A histidine in a loop between two helices marked the site, offering both its side chain and its backbone for hydrogen bonding. It belonged to the target, the J domain of human DnaJ homolog subfamily C member 2, and the binder was a nanobody. All structures and binding effects described here were computed, and none was measured.

Target sequence: DHYAVLGLGHVRYKATQRQIKAAHKAMVLKHHPDKRKAAGEPIKEGDNDYFTCITKAYEMLSDPVKRRAFNSVD

Starting nanobody: QVQLVESGGGLVQAGGSLRLSCAASGSGITLIGGGWYRQAPGKQRELVAAIIVGGMTMYGDFVKGRFTISRGNAKNTVYLQMNSLSVEDTAVYYCAATIRLRSGYIGAYWGQGTQVTVSS

Structure prediction before any mutation:
Amino acid sequence: DHYAVLGLGHVRYKATQRQIKAAHKAMVLKHHPDKRKAAGEPIKEGDNDYFTCITKAYEMLSDPVKRRAFNSVD
Amino acid sequence: QVQLVESGGGLVQAGGSLRLSCAASGSGITLIGGGWYRQAPGKQRELVAAIIVGGMTMYGDFVKGRFTISRGNAKNTVYLQMNSLSVEDTAVYYCAATIRLRSGYIGAYWGQGTQVTVSS
Repeated sequence: DHYAVLGLGHVRYKATQRQIKAAHKAMVLKHHPDKRKAAGEPIKEGDNDYFTCITKAYEMLSDPVKRRAFNSVD
Repeated sequence: QVQLVESGGGLVQAGGSLRLSCAASGSGITLIGGGWYRQAPGKQRELVAAIIVGGMTMYGDFVKGRFTISRGNAKNTVYLQMNSLSVEDTAVYYCAATIRLRSGYIGAYWGQGTQVTVSS
């Protein structure tokens, strides 16, 4: 679920584009391997997979056309 | 297992205040964001308030500045301060949250609901 991956699972399609952009920035900061490494946090197995999922979720939800298509199938 | 436990509901006179709490429990979990929905008999469930990752907040149009959502110091608790309540606010209030599990999975979870009743 792209919404849950961006930390928006409890709001889903009610999120505005501004909120999706903000959630993306916050999740990138928390889950980016380079940011976690630089902050002294260990890289966990699976963290790179979550960063890839975060990037894909943002790609799908930040474009109104792709978002409408995703919401209609889901 | 993850559980969302709501508390703070009850009976209150119009014009009064209530504070709802939602605590997320489970080993190794992280609450990413949380919020409150409500459902009155015969009506659709509607968003009351939410706080999302990064701290940005959302409110339903009917809130009109009367309610405030916040997170607790432990970060696995979400609060809803409800002021200036009216009979139209009578509903079952449900906590919903986005939670990261110990495994790394991120999903949405719901509480059982707590009744709020506003008397005139």

Numbering ran sequentially along each chain rather than by an antibody scheme. In the starting model, target His10 formed hydrogen bonds with binder Gly34, Tyr37, Ile51 and Thr98. Of the nanobody's three binding loops, CDR1 touched target Gly7, CDR2 lay along the target helix bearing Gln19 and Met27, and CDR3 reached target Ala4 and Tyr50. Each candidate was built from and compared with the reference, the best design up to that point.

The candidate p.Arg100Leu/p.Gly107Pro was predicted to be damaging. In CDR3, Arg100 had made a hydrogen bond to target His31 and a salt bridge with target Asp47, while Gly107 had grazed target Ala4. The new complex could not be modelled reliably, so lost polar contacts and a stiffened loop were only possible explanations.

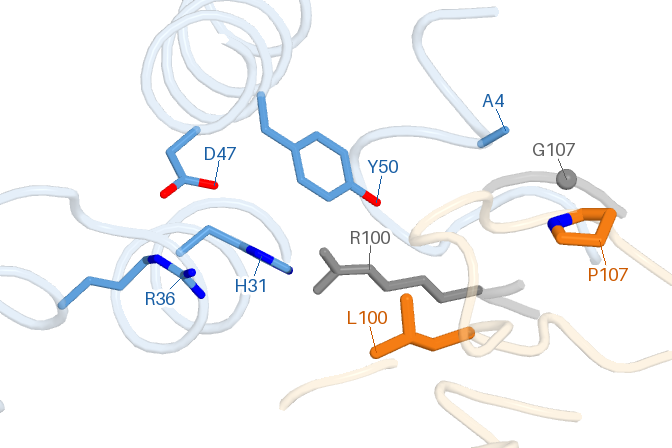
The substitutions p.Arg100Leu/p.Gly107Pro with target Ala4, His31, Arg36, Asp47 and Tyr50, showing old side chains in gray, new ones in orange and target residues in blue. Each close-up shows one of several predicted models, with close polar atoms joined by dashes; the discussion ignores those that don't recur across predictions.

With p.Gly34Ala in CDR1, predicted affinity fell. The glycine backbone had hydrogen-bonded to target His10. Alanine has the same backbone groups, and without a dependable placement of the binder, the contacts left the decline unexplained.

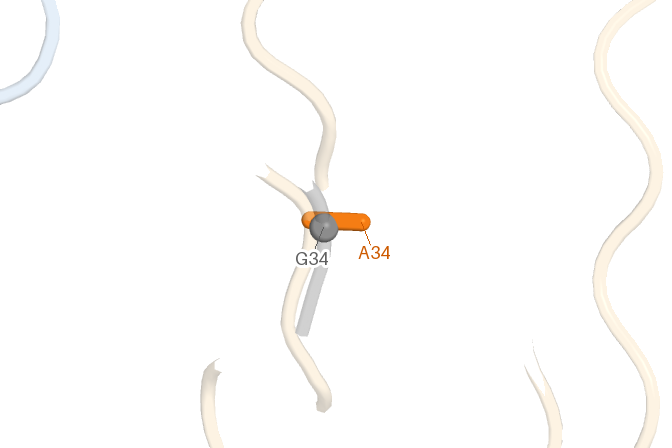
The substitution p.Gly34Ala, with the earlier binder overlaid on the new pose.

The pair p.Ile32Leu/p.Ile106Pro was superior by the score and became the reference. In CDR1, Leu32 kept the contact with target Gly7 and added Met27. In CDR3, Pro106 retained target Ala4 and Tyr50 and added Val5. Broader nonpolar packing plausibly helped, as might proline's restraint of the loop, but neither substitution was tested alone.

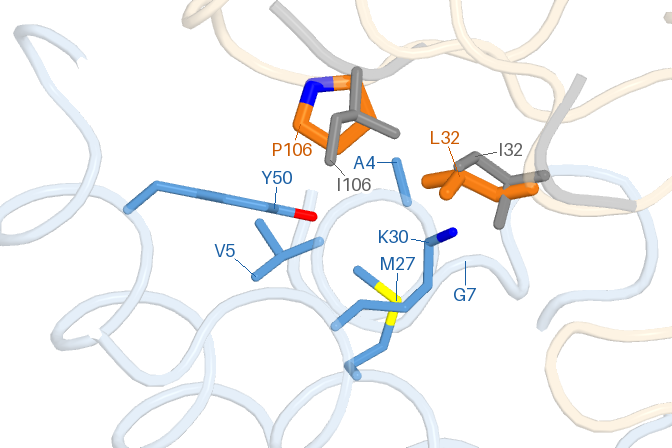
The substitutions p.Ile32Leu/p.Ile106Pro with target Ala4, Val5, Gly7, Met27, Lys30 and Tyr50.

Predicted affinity fell for p.Gly34Tyr/p.Met58Ile/p.Ala96Tyr. Met58 in CDR2 had spanned target Val11, Lys14 and Gln19, whereas the shorter, branched isoleucine reached only Gln19. Binder Tyr34 preserved the backbone bond to target His10 despite its bulk, and binder Tyr96 rested against that histidine. Reduced packing at position 58 or crowding near the histidine might have been responsible.

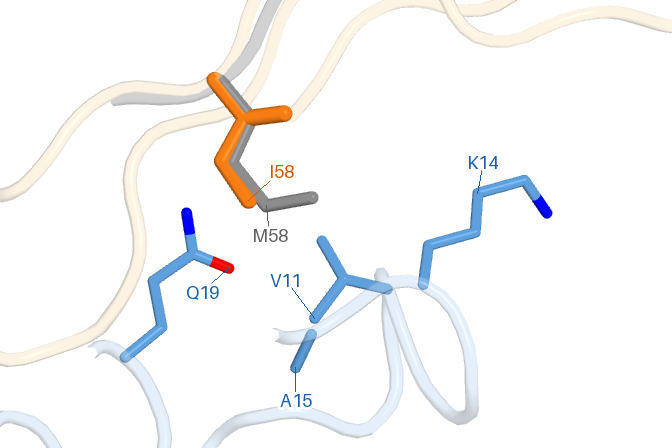
The substitution p.Met58Ile with target Val11, Lys14, Ala15 and Gln19.

The combination p.Ile52Leu/p.Val53Ile/p.Leu101Asp was predicted to be tolerated, without displacing the reference. In CDR2, position 52 still touched target Leu8, Val11 and Gln19, and position 53 still met target Ala23, Ala26 and Met27. Binder position 101 had no persistent partner before or after. Similar hydrophobic side chains apparently served equally well, although binder Arg100 lost its salt bridge.

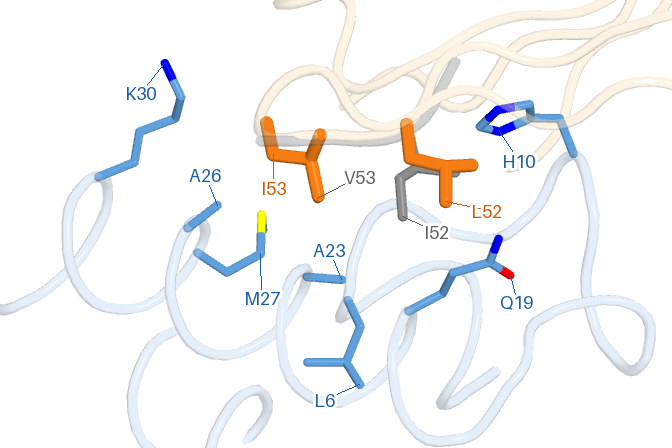
The substitutions p.Ile52Leu/p.Val53Ile with target Leu6, His10, Gln19, Ala23, Ala26, Met27 and Lys30.

On its own, p.Ile52Leu/p.Val53Ile left predicted affinity about level and was not retained. Both side chains again kept their partners, while binder Leu32 gained target Lys30 and binder Arg100 lost its bond to target His31. The aspartate in the preceding candidate thus seemed to have mattered little.

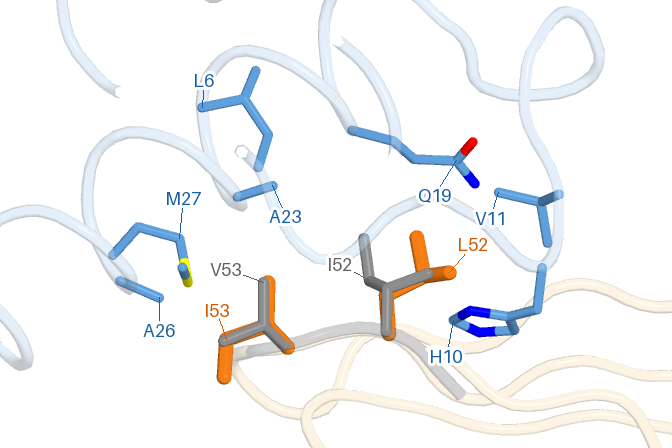
The substitutions p.Ile52Leu/p.Val53Ile with target Leu6, His10, Val11, Gln19, Ala23, Ala26 and Met27.

The single substitution p.Val53Ile was neutral by the score, and the reference stood. Isoleucine covered the same target patch as valine, comprising Ala23, Ala26 and Met27, which suggested that this surface had room for an extra carbon but offered little in return.

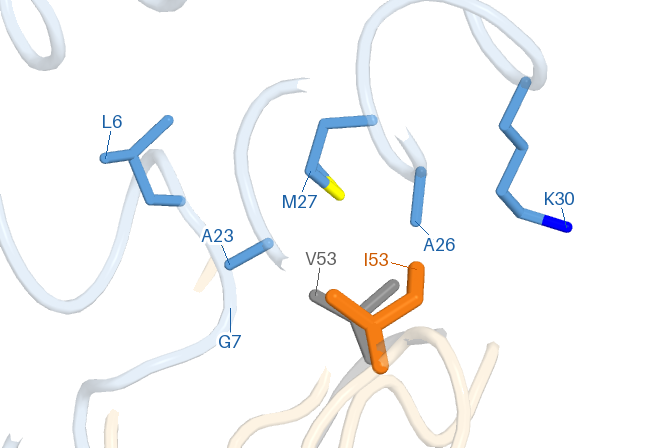
The substitution p.Val53Ile with target Leu6, Gly7, Ala23, Ala26, Met27 and Lys30.

In CDR2, p.Met58Gln was predicted to be tolerated, though it was not carried forward. Glutamine gave up methionine's packing against target Val11 and Lys14, but its amide hydrogen-bonded to the backbone of target Lys14 and to target Gln19. Polar contacts appeared to compensate for nonpolar ones.

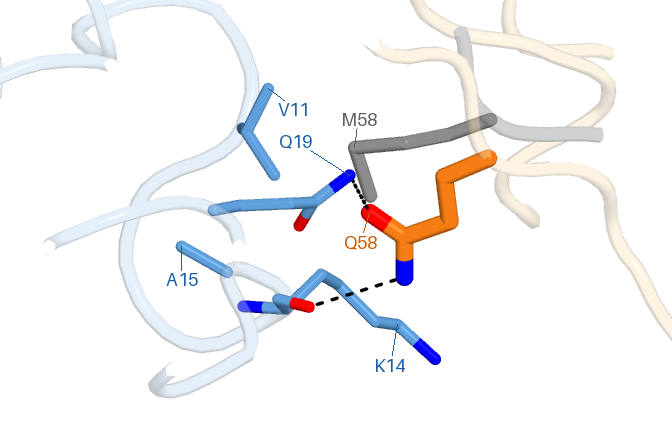
The substitution p.Met58Gln with target Val11, Lys14, Ala15 and Gln19.

With p.Ile52Leu/p.Val53Ile/p.Tyr105Arg, predicted affinity rose slightly, and all three substitutions entered the reference. The CDR2 pair kept its usual partners. In CDR3, Tyr105 had made no lasting contact, whereas Arg105 lay against target Cys53. Because the pair alone had been neutral, the small gain probably came from arginine, whose long side chain can provide packing as well as charge.

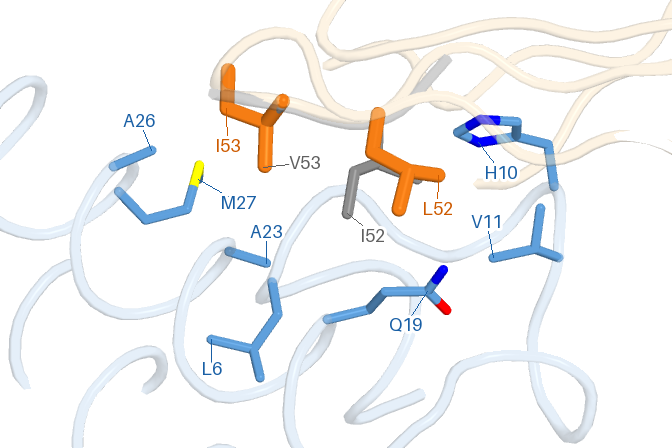
The substitutions p.Ile52Leu/p.Val53Ile beside target Leu6, His10, Val11, Gln19, Ala23, Ala26 and Met27.

The double reversion p.Leu32Ile/p.Ile53Val scored about the same as the reference and was set aside. Binder Ile32 kept target Gly7 but lost Met27 and Lys30, while binder Val53 held the same patch as isoleucine. That leucine's extra contacts could be surrendered so cheaply hinted that Pro106 had contributed more to their earlier joint gain.

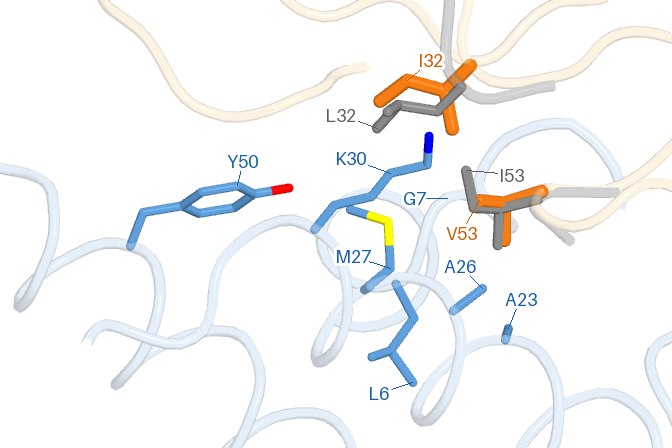
The substitutions p.Leu32Ile/p.Ile53Val with target Leu6, Gly7, Ala23, Ala26, Met27, Lys30 and Tyr50.

The candidate p.Ala50Trp/p.Ala96His/p.Thr98Gln was far inferior by the score. Both binder alanines had sat just within reach of target His10, and binder Thr98 had hydrogen-bonded to that side chain and to the target backbone at Gly9 and His10. No trustworthy binding geometry emerged. Three larger residues may have overfilled this closely fitted region, although their effects could not be separated.

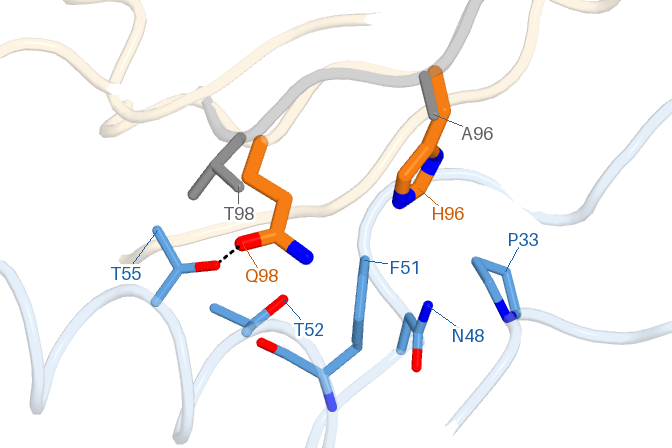
The substitutions p.Ala96His/p.Thr98Gln with target Pro33, Asn48, Phe51, Thr52 and Thr55, the earlier binder overlaid on the new pose.

For p.Leu52Trp/p.Arg105Ile/p.Pro106Ser, predicted affinity fell steeply. Binder Leu52 had fitted among target Leu8, Val11 and Gln19, while the two CDR3 residues had covered target Cys53, Ala4, Val5 and Tyr50. The binder's new position was too uncertain to interpret, but a bulky indole and a small polar serine could have disturbed two packing surfaces at once.

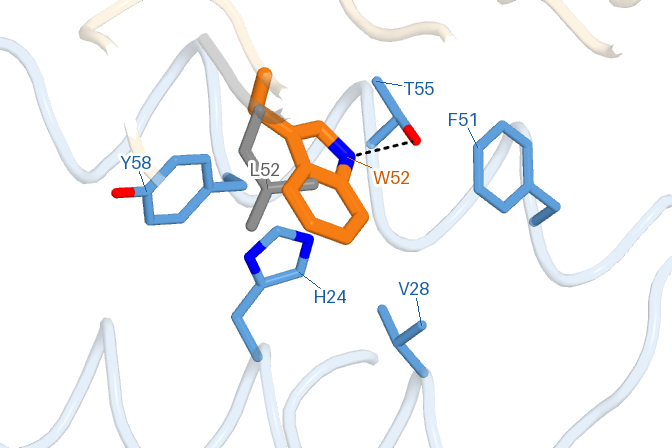
The substitution p.Leu52Trp with target His24, Val28, Phe51, Thr55 and Tyr58, the earlier binder overlaid on the new pose.

Tested alone, p.Pro106Thr was predicted to be damaging. Proline had contacted target Ala4, Val5 and Tyr50, of which threonine kept only Ala4, and new contacts elsewhere with target Lys44 did not make up the difference. The compact, nonpolar ring seemed to suit this patch, perhaps also by fixing the shape of CDR3.

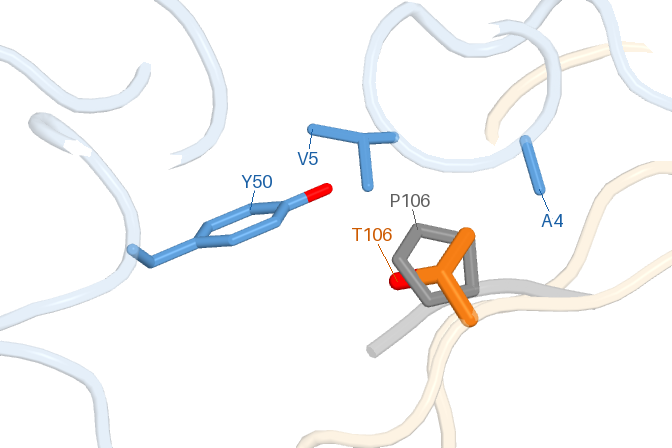
The substitution p.Pro106Thr with target Ala4, Val5 and Tyr50.

In CDR1, p.Leu32Tyr was predicted to be advantageous and gave a new reference. Tyrosine preserved leucine's packing against target Gly7, Met27 and Lys30 and added a hydrogen bond to target His31. The likely benefit was a ring that covered the nonpolar surface while carrying a hydroxyl to a polar partner beyond it.

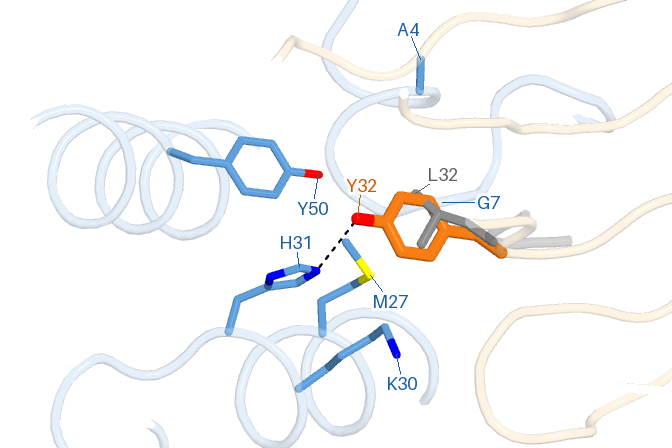
The substitution p.Leu32Tyr with target Ala4, Gly7, Met27, Lys30, His31 and Tyr50.

The substitution p.Arg100Ile was inferior by the score. In this reference, binder Arg100 leaned on target Tyr50 instead of making its original polar contacts, and isoleucine scarcely reached that ring. Binder Thr98 also lost target Ala4, and binder Arg105 lost target Cys53, suggesting that the long arginine helped to seat the surrounding loop.

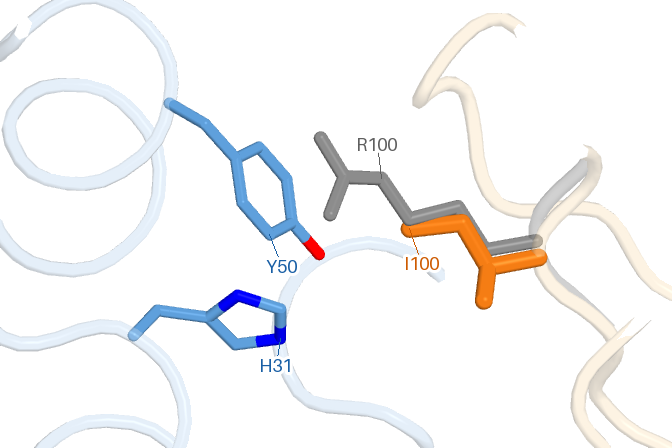
The substitution p.Arg100Ile with target His31 and Tyr50.

With p.Met58Asn, predicted affinity was essentially unchanged, so methionine stayed. Asparagine replaced the packing against target Val11, Lys14 and Gln19 with hydrogen bonds to the Lys14 backbone and to Gln19. As with glutamine, an amide seemed an even exchange at this partly polar surface.

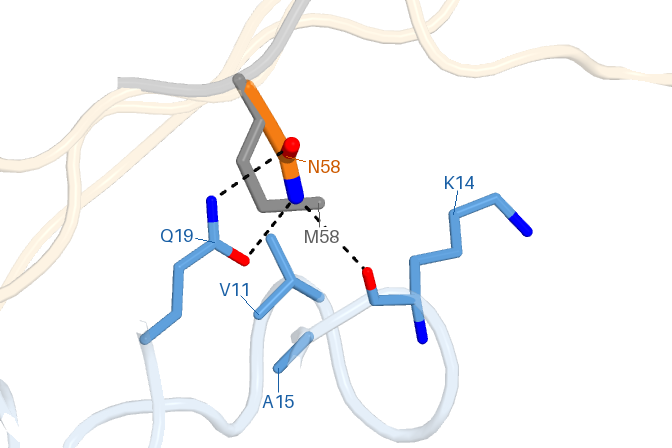
The substitution p.Met58Asn with target Val11, Lys14, Ala15 and Gln19.

The combination p.Tyr32Ile/p.Arg105Tyr/p.Pro106Phe was predicted to be severely damaging. Binder Ile32 lost target Met27, Lys30 and His31, and binder Tyr105 no longer met target Cys53. Binder Phe106 kept proline's partners and even added target Met27. The decline probably reflected the removal of several favorable residues together, with the share of each unresolved.

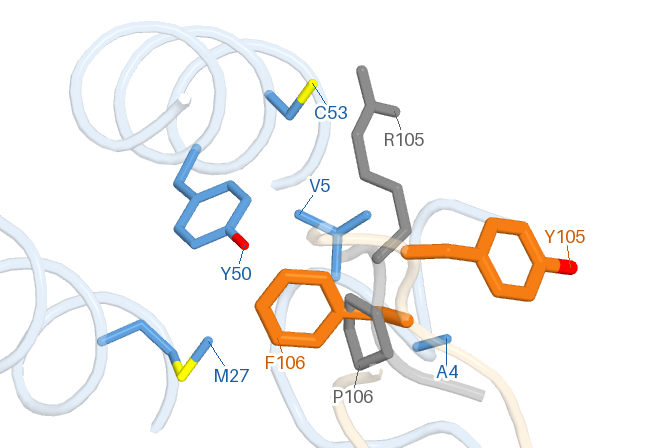
The substitutions p.Arg105Tyr/p.Pro106Phe with target Ala4, Val5, Met27, Tyr50 and Cys53.

For p.Thr98Asn/p.Pro106Phe/p.Ala108Ser, all in CDR3, predicted affinity fell sharply. Asn98 hydrogen-bonded to the target backbone from Gly7 to Gly9 but lost threonine's bonds to target His10. Binder Phe106 retained proline's partners, and binder Ser108 traded packing against target Gly9 for a bond to its backbone. Although the interface remained rich in contacts, losing the histidine bonds or proline's rigidity may have outweighed them.

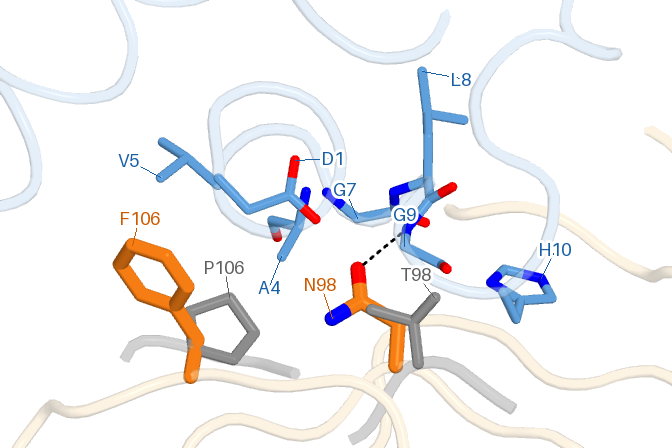
The substitutions p.Thr98Asn/p.Pro106Phe with target Asp1, Ala4, Val5, Gly7, Leu8, Gly9 and His10.

The best design overall was the reference established by p.Leu32Tyr, which differed from the start by p.Ile32Tyr/p.Ile52Leu/p.Val53Ile/p.Tyr105Arg/p.Ile106Pro. It was far superior to the starting nanobody by the score, and its interface was predicted with moderate confidence.

Final nanobody: QVQLVESGGGLVQAGGSLRLSCAASGSGITLYGGGWYRQAPGKQRELVAAILIGGMTMYGDFVKGRFTISRGNAKNTVYLQMNSLSVEDTAVYYCAATIRLRSGRPGAYWGQGTQVTVSS

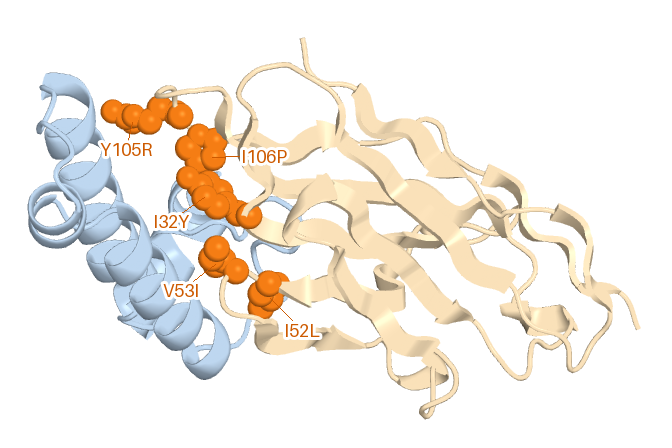
The whole final complex, with the target in pale blue, the binder in pale orange and side chains that differ from the start as orange spheres.

Taken together, the predictions favored a binder that held target His10 through Thr98, Tyr37 and the backbones of Gly34 and Ile51. Around that center, they preferred tyrosine at binder position 32, combining packing with a bond to target His31, and proline at 106, against target Ala4, Val5 and Tyr50. Arginine was favored at binder position 100 and, more weakly, at 105. Medium aliphatic side chains served interchangeably at 52 and 53, and position 58 accepted methionine or a hydrogen-bonding amide.

The predictions argued against alanine at binder position 34, isoleucine at 100 and threonine at 106, each damaging alone. On the less direct evidence of combined substitutions, they also discouraged replacing binder Thr98, placing large aromatic residues at 52 or 106, and adding bulk at 34, 50 or 96 around the target's loop histidine.